A helical surface that mixes leucines and phenylalanines with glutamates, lysines and arginines poses a double problem: a binder must cover the nonpolar groups without leaving the charged ones stripped of water and unpaired. Such a surface, on a bacterial tetratricopeptide repeat protein, was the target of a nanobody.

Target sequence: MTGQDFRQLVRQGIAAADQGNTLDALLHLETAARLGSTPTLASYLGYCLARERQEFKEAASLCRQALTKEPEKAIHYLNLGRVFLAAGEKRLAVNAFQQGLKRERHRLILEELKRLGIRRRPVVPPLSRSHPVNKYLGLAFTRLRMR

Starting nanobody: QVQLVESGGGLVQAGGSLRLSCAVSGRTISRYTAGWFRQAPGKEREFVAGIILRYGFTYVADSAKGRFTISRDNAKNSVYLQMDSLKPEDTALYYCAALENSLYDDYTDASFYDYWGQGTQVTVSS

Backbone model:
């Protein structure tokens, strides 16, 4: 299989995922993952795994790998927020979506916030350890308590 | 619950190559991210590369990008760091470490890693 095959599989997976067809998306993205590894593949694979297989912890890690490489791309915040929604973590999802909008305007993020009922100046509680360095909500505090 | 044993360090000339190995043992290691860290004398420990063991997705720090490759062998429960085009600045004690994946981790931050190997010395001569 060629690099053109890889790009086509990723495109097909993204299109399916953006339409909400995460089962079809997962098929394409898992096949693409055997051929290569990109930040976009990782974050979309994470979203689909969270929705289809409830693998929330691994999905979040995939999205964070994408964010480490491409912190300015809103699509990774979209996918991470969707992982948090699938995991039942609504407050984390809203924060991720809003962090994505600080990077760039993104239609699908706006649609997710609208679906959640956030239509005006949303009140997103500042987490006392949220960075200027962009670490996730309560990470240090939660890590110590989860040991 | 997880044990890590590094090997493969040594002395090498600049421009040369080394392959570090990390044998990973324990229960449910597929729930972990493995990372390589290094620490040079007088410096802070720094992230080098990481791999999500279940899916094989990798990240290599900018200082090593294009020169180092992290990989895994699921049959041997082993993680490898291939280091090419080595420079004297790569001289350090290299550690393999494991982080249990969570919604709230940061795989580039050593403080999130619960399990550490003893380290293997890499020395790159001019």
């Amino acid at each position: 299989m060629t690099g053109q095959d890889f790009r086509q599989l990723v495109r097909q997976g993204i299109a399916a995922a953006d339409q909400g067809n995460t089962l079809d998306a997962l098929l394409h993205l898992e096949t693409a993952a055997r051929l290569g590894s990109t930040p976009t593949l990782a974050s979309y694979l994470g979203y689909c795994l969270a929705r289809e297989r409830q693998e929330f912890k691994e999905a979040a890690s995939l999205c964070r790998q994408a964010l480490t490489k491409e912190p300015e791309k809103a699509i990774h915040y979209l996918n991470l927020g969707r992982v948090f929604l699938a995991a039942g973590e609504k407050r984390l999802a809203v924060n991720a979506f809003q962090q994505g909008l600080k990077r760039e305007r993104h239609r699908l993020i706006l649609e997710e916030l609208k679906r959640l009922g956030i239509r005006r100046r949303p009140v997103v509680p500042p987490l006392s350890r949220s960075h200027p360095v962009n670490k996730y909500l309560g990470l240090a505090f939660t890590r110590l308590r989860m040991r | 619950q997880v044990q890590l044993v590094e090997s493969g360090g040594g002395l090498v000339q600049a421009g040369g190559s080394l392959r570090l190995s990390c044998a990973v043992s324990g229960r449910t290691i597929s729930r972990y991210t493995a990372g390589w860290f290094r620490q040079a004398p007088g410096k802070e420990r720094e992230f080098v590369a990481g791999i999500i063991l279940r899916y094989g997705f990798t990240y290599v720090a900018d200082s090593a990008k294009g020169r180092f490759t992290i990989s895994r062998d699921n049959a041997k429960n082993s993680v490898y760091l291939q280091m090419d085009s080595l420079k004297p600045e790569d001289t350090a004690l290299y550690y393999c470490a494991a982080l249990e994946n969570s919604l709230y981790d940061d795989y580039t931050d050593a403080s999130f890693y619960d399990y550490w190997g003893q380290g293997t010395q890499v020395t790159v001569s001019s």

Structures and outcomes were all computed, each effect coming from a comparison of predicted interfaces rather than from an experiment. Residues are numbered sequentially along each chain, not by an antibody scheme. At the outset, the nanobody's CDR2 lay against target residues including L45, L62 and Q65, and its CDR3 against F56, R64 and F84. Each mutant was built on, and compared with, the best design so far, called the template.

The replacement T28→N, in CDR1, left predicted binding essentially unchanged. Neither side chain made a lasting contact with the target. A salt bridge between binder D106 and target K135 disappeared at no evident cost, and the template stayed as it was.

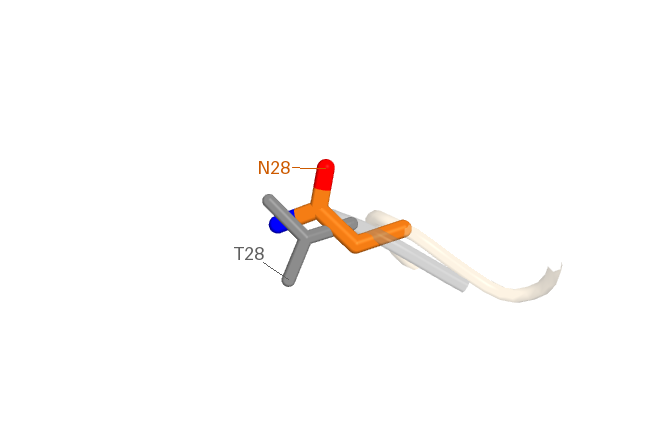
T28→N, with no target residue near enough to draw; close-ups show the old side chain in gray, the new in orange and target residues in blue. The close-ups each come from a single predicted structure, whose polar contacts are dashed; some don't hold up in repeat predictions, and the text doesn't count them.

Combining G50→L and R54→T in CDR2 with D109→P in CDR3 made predicted binding much weaker. R54 had formed a salt bridge with target E55, while G50 and D109 had only grazed target Q65 and K135. The mutant could not be placed reliably on the target. Threonine cannot supply the lost charge, but any of the three replacements might have been responsible.

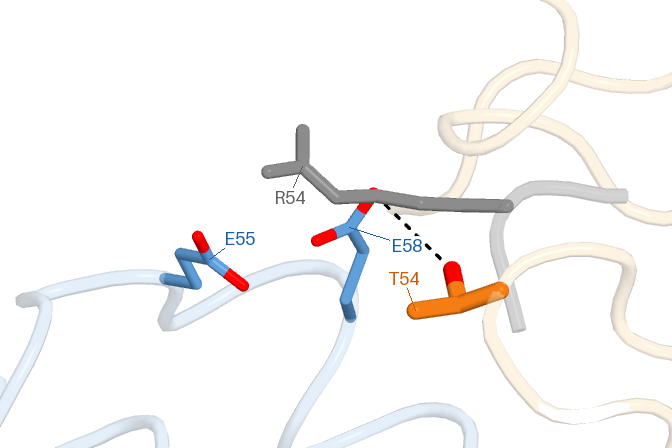
R54→T with target E55 and E58.

With Y59→F, in CDR2, predicted binding was weaker. The tyrosine had rested against target T68 and K69, and the mutant had no dependable binding arrangement. Since only a hydroxyl was removed, that group presumably suited these polar surroundings, although the starting contacts showed no hydrogen bond to explain it.

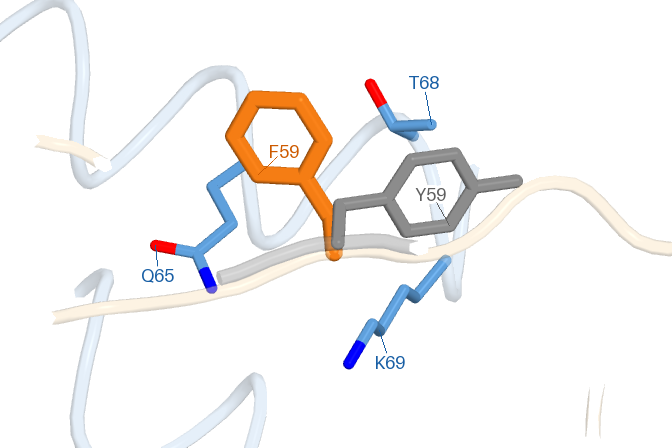
Y59→F with target Q65, T68 and K69.

R54→W on its own weakened predicted binding greatly and left the geometry of the complex uncertain. Tryptophan is bulky and neutral, and cannot pair with target E55 as arginine had. A flexible, positively charged side chain therefore seemed better suited to this acidic spot.

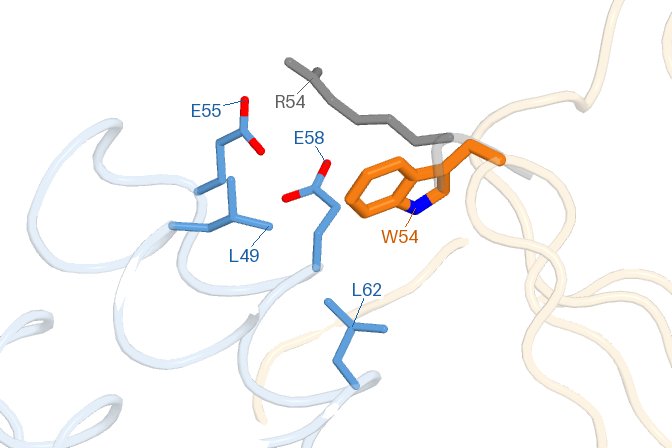
R54→W with target L49, E55, E58 and L62.

Predicted binding was also far weaker after S102→P, in CDR3. The serine had made a backbone hydrogen bond with target R64, whereas no trustworthy complex emerged for the mutant. Proline has no amide hydrogen and restricts the main chain, so it may have forced the loop out of the shape that met R64.

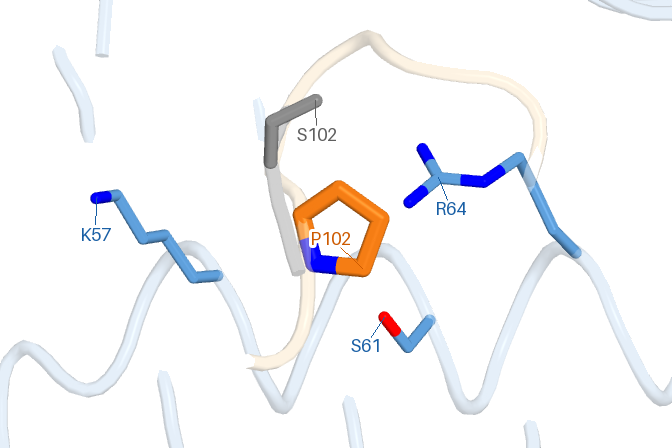
S102→P with target K57, S61 and R64.

The neighboring replacement L103→P caused a large drop in predicted binding, again without a well-defined complex. L103 had done two jobs, nestling against target F56 and F84 and making a backbone hydrogen bond with target R64. Proline probably compromised both, having less reach toward the aromatic rings and less freedom in its backbone.

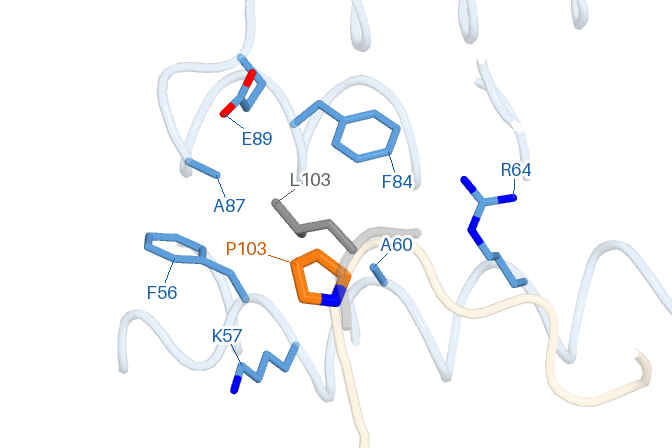
L103→P with target F56, K57, A60, R64, F84, A87 and E89.

Y104→Q, one position further along CDR3, made predicted binding stronger. The tyrosine had touched target L92 and L139; glutamine kept only L92. Elsewhere, binder R54 gained contact with target E58, and binder L103 with target E89. The slimmer side chain may have let the loops settle more closely. This mutant became the template.

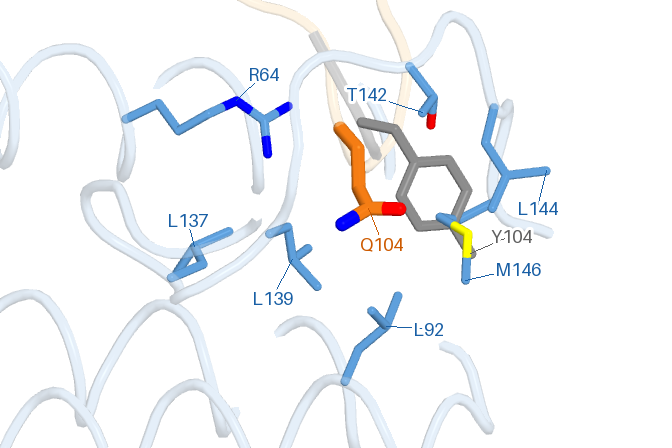
Y104→Q with target R64, L92, L137, L139, T142, L144 and M146.

D109→E made no appreciable difference to predicted binding. It lengthened an acidic CDR3 side chain that engaged the target steadily in neither form. Binder Y55 lost its contact with target E58, and the replacement was not kept.

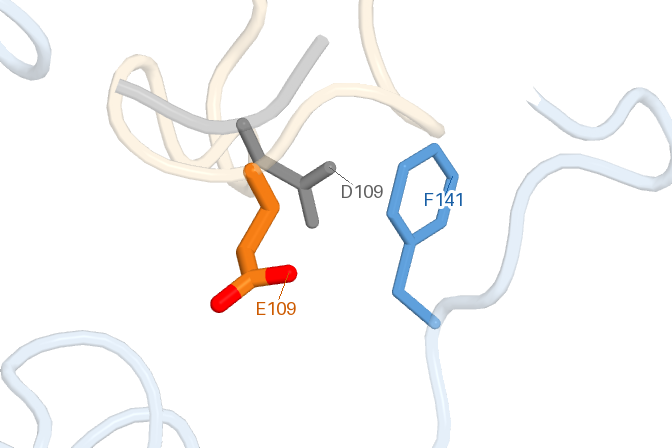
D109→E with target F141.

Three CDR3 replacements together, S102→R, D105→G and T108→I, gave much stronger predicted binding. Positions 102 and 105 both retained their backbone hydrogen bonds with target R64, but removing the aspartate sacrificed a salt bridge with R64 and a hydrogen bond to target S61. Position 108 only skimmed target T68, before and after.

The effects spread along the interface. Binder N101 gained a hydrogen bond to target E58, and binder Y55 reached target L45 while giving up its hydrogen bond to target E55. Binder L103 left target E89, and binder R54 came near the like charge of target R53. Glycine's flexibility or arginine's charge may have helped, but the gain could not be assigned to one replacement. The lesson was that a salt bridge can be dispensable, since its partners must pay to shed water. All three replacements entered the template.

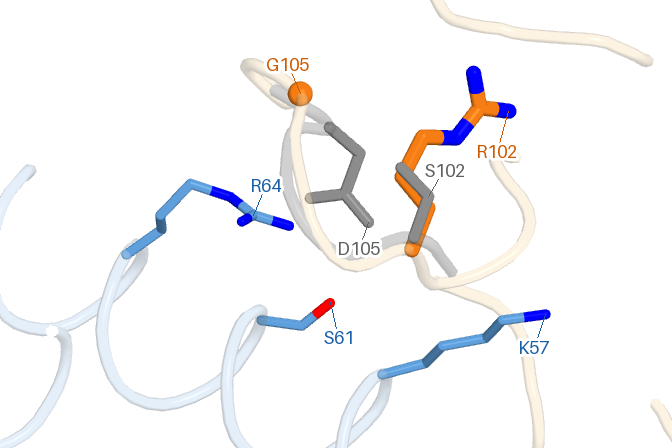
S102→R and D105→G with target K57, S61 and R64.

Y55→P, in CDR2, left predicted binding far weaker. The tyrosine had spread across target L45, L49, E58 and L62, whereas proline reached only target A33. The nanobody shifted, and binder N101 lost its hydrogen bond to target E58. Proline was apparently too small to cover the leucines, and may also have bent the loop.

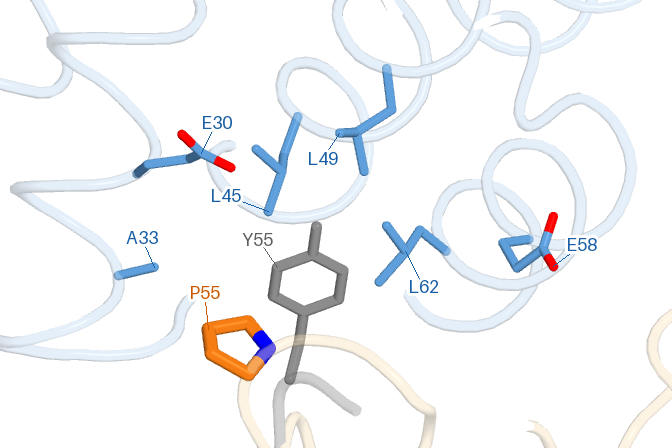
Y55→P with target E30, A33, L45, L49, E58 and L62.

A mutant pairing F57→I in CDR2 with the reversions R102→S and Q104→Y was predicted to bind much more weakly. F57 had fitted among target S37, L41, A42, L45, L62 and Q65, with a backbone hydrogen bond to Q65; isoleucine retained just L45 and L62. Serine at 102 lacked the backbone bond with target R64, while tyrosine at 104 still met target L92. The poorly filled pocket was a plausible cause, but both reversions also undid parts of earlier improvements.

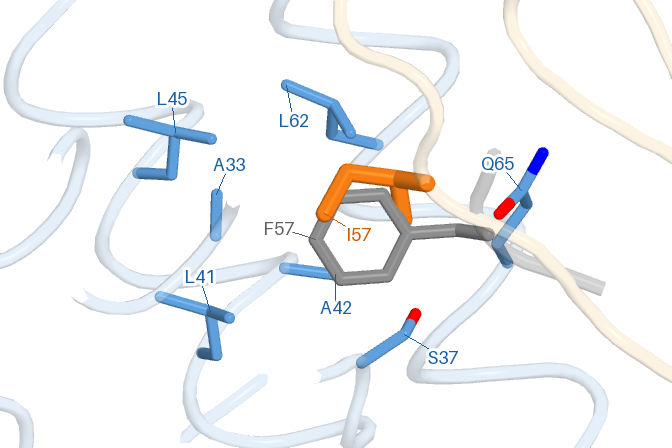
F57→I with target A33, S37, L41, A42, L45, L62 and Q65.

Introducing L53→M in CDR2 with L103→R and Y107→S in CDR3 sharply weakened predicted binding, and no convincing placement was found. L53 had had no regular partner, L103 had lain against target F56, K57 and F84, and Y107 against target Q65 and T68. An arginine at 103 would bring positive charge to an aromatic patch flanked by target K57 and R64. That made it a reasonable suspect, though its effect was not isolated.

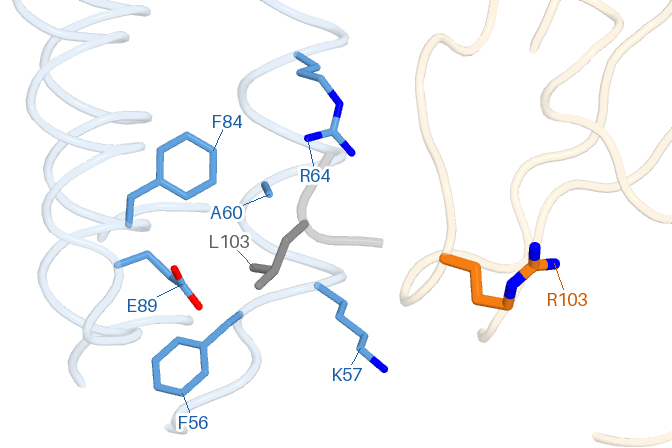
L103→R, with the mutant laid onto the template's pose, beside target F56, K57, A60, R64, F84 and E89.

Predicted binding became weaker with Q104→N. Asparagine carries the same amide as glutamine on a chain one methylene shorter, and it merely brushed target R64 and L92, where glutamine had sat firmly against L92. Reach thus seemed to matter at this position.

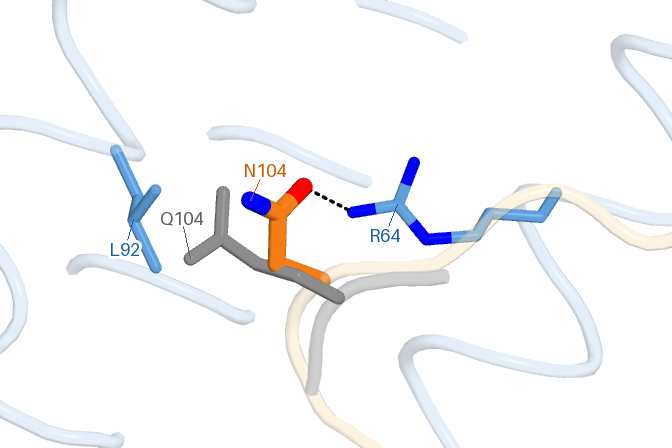
Q104→N with target R64 and L92.

Q104→G likewise gave weaker predicted binding. Glycine lost target L92 altogether and only grazed target R64, while binder R54 and L103 drew away from target E58 and K57, respectively. Taken together, the variants at 104 suggested a preference for a side chain long enough to meet L92 but less bulky than tyrosine.

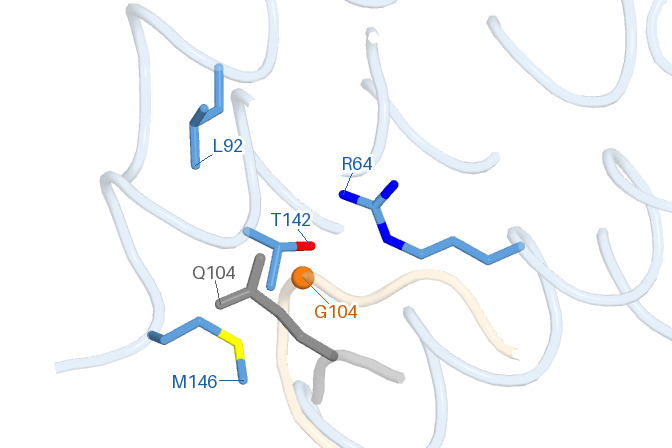
Q104→G with target R64, L92, T142 and M146.

When I52→Y and F57→V in CDR2 were combined with G105→E in CDR3, predicted binding was much weaker. Position 52 exchanged target S61 and Q65 for E58, keeping L62. Valine at 57 touched only target A42 and L62. Glutamate at 105 hydrogen-bonded to target S61 but lacked glycine's backbone bond with target R64. The causes could not be separated, although shrinking F57 had again accompanied a large loss.

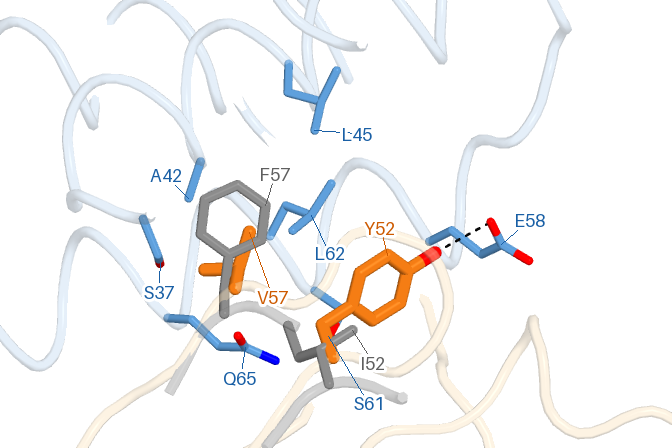
F57→V and I52→Y with target S37, A42, L45, E58, S61, L62 and Q65.

Y107→P, in CDR3, led to stronger predicted binding. The tyrosine had leaned on target Q65 and T68, yet proline made no persistent contact. The nanobody shifted: binder Y59 moved from target K69 to Q65, and binder T58 lost a backbone hydrogen bond with K69. The contacts alone did not explain the gain. Proline may have steadied the loop, or removing the ring may have made room for Y59. This mutant became the template.

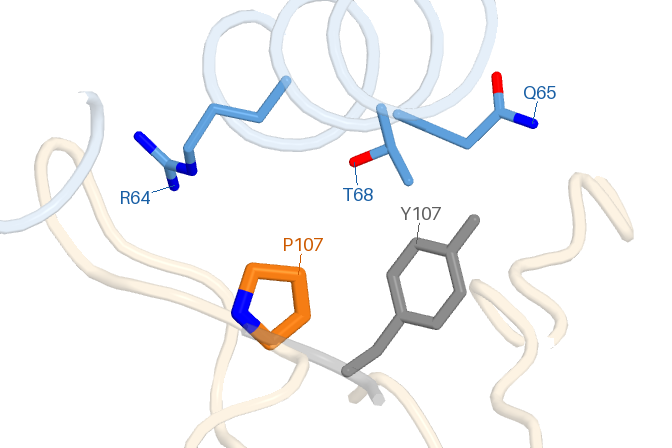
Y107→P with target R64, Q65 and T68.

N101→D, also in CDR3, left predicted binding about the same. Asparagine had hydrogen-bonded to target E58 and touched target S61. Aspartate hydrogen-bonded to S61 instead and lay against target K57 and E58. The nanobody shifted again, and binder Y55 lost a hydrogen bond to target E30. Attraction to K57 may have offset repulsion from E58, and the template was retained.

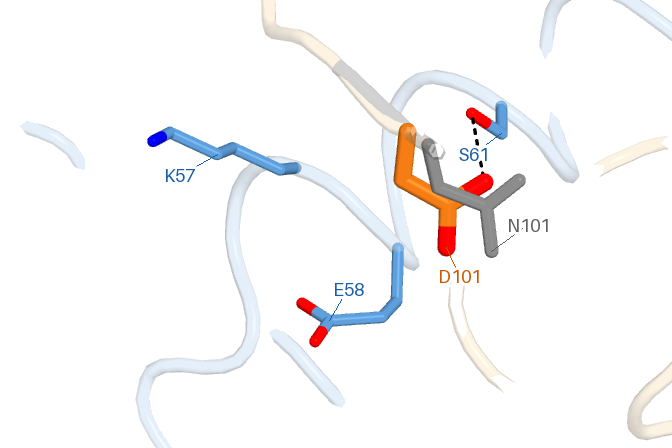
N101→D with target K57, E58 and S61.

The best design overall was therefore the template carrying S102→R, Y104→Q, D105→G, Y107→P and T108→I, all in CDR3. Its interface was modelled with confidence, and its predicted binding was much stronger than that of the starting nanobody.

Final nanobody: QVQLVESGGGLVQAGGSLRLSCAVSGRTISRYTAGWFRQAPGKEREFVAGIILRYGFTYVADSAKGRFTISRDNAKNSVYLQMDSLKPEDTALYYCAALENRLQGDPIDASFYDYWGQGTQVTVSS

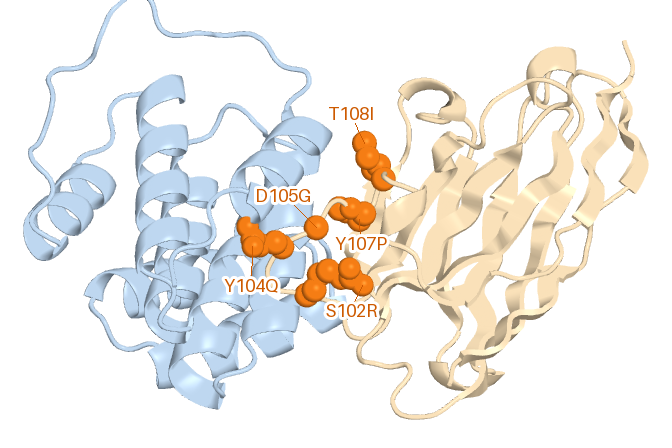
The whole final complex, with the target in pale blue, the binder in pale orange and the side chains that differ from the start as orange spheres.

In CDR2, the predictions favored large aromatic residues over the target's leucines: Y55 across L45, L49 and L62, and F57 among L41, A42, L45 and L62, with binder I52 alongside. They also favored arginine at 54, paired with target E55, and tyrosine at 59, which in the final model hydrogen-bonded to the backbone of target S61.

In CDR3, they favored leucine at 103 against target F56 and F84, glutamine at 104 reaching target L92, and a main chain able to hydrogen-bond with target R64 at 102, 103 and 105. R102, G105 and I108 were supported as a group, and position 101 accepted either an amide or an acid. The replacements to avoid were those that removed the charge at 54 or the hydroxyl at 59, shortened 104 or, on less direct evidence, shrank 57 or put a charge at 103. Proline was disfavored at 55, 102 and 103, which held the target directly, but favored at 107, where the contacts could be spared.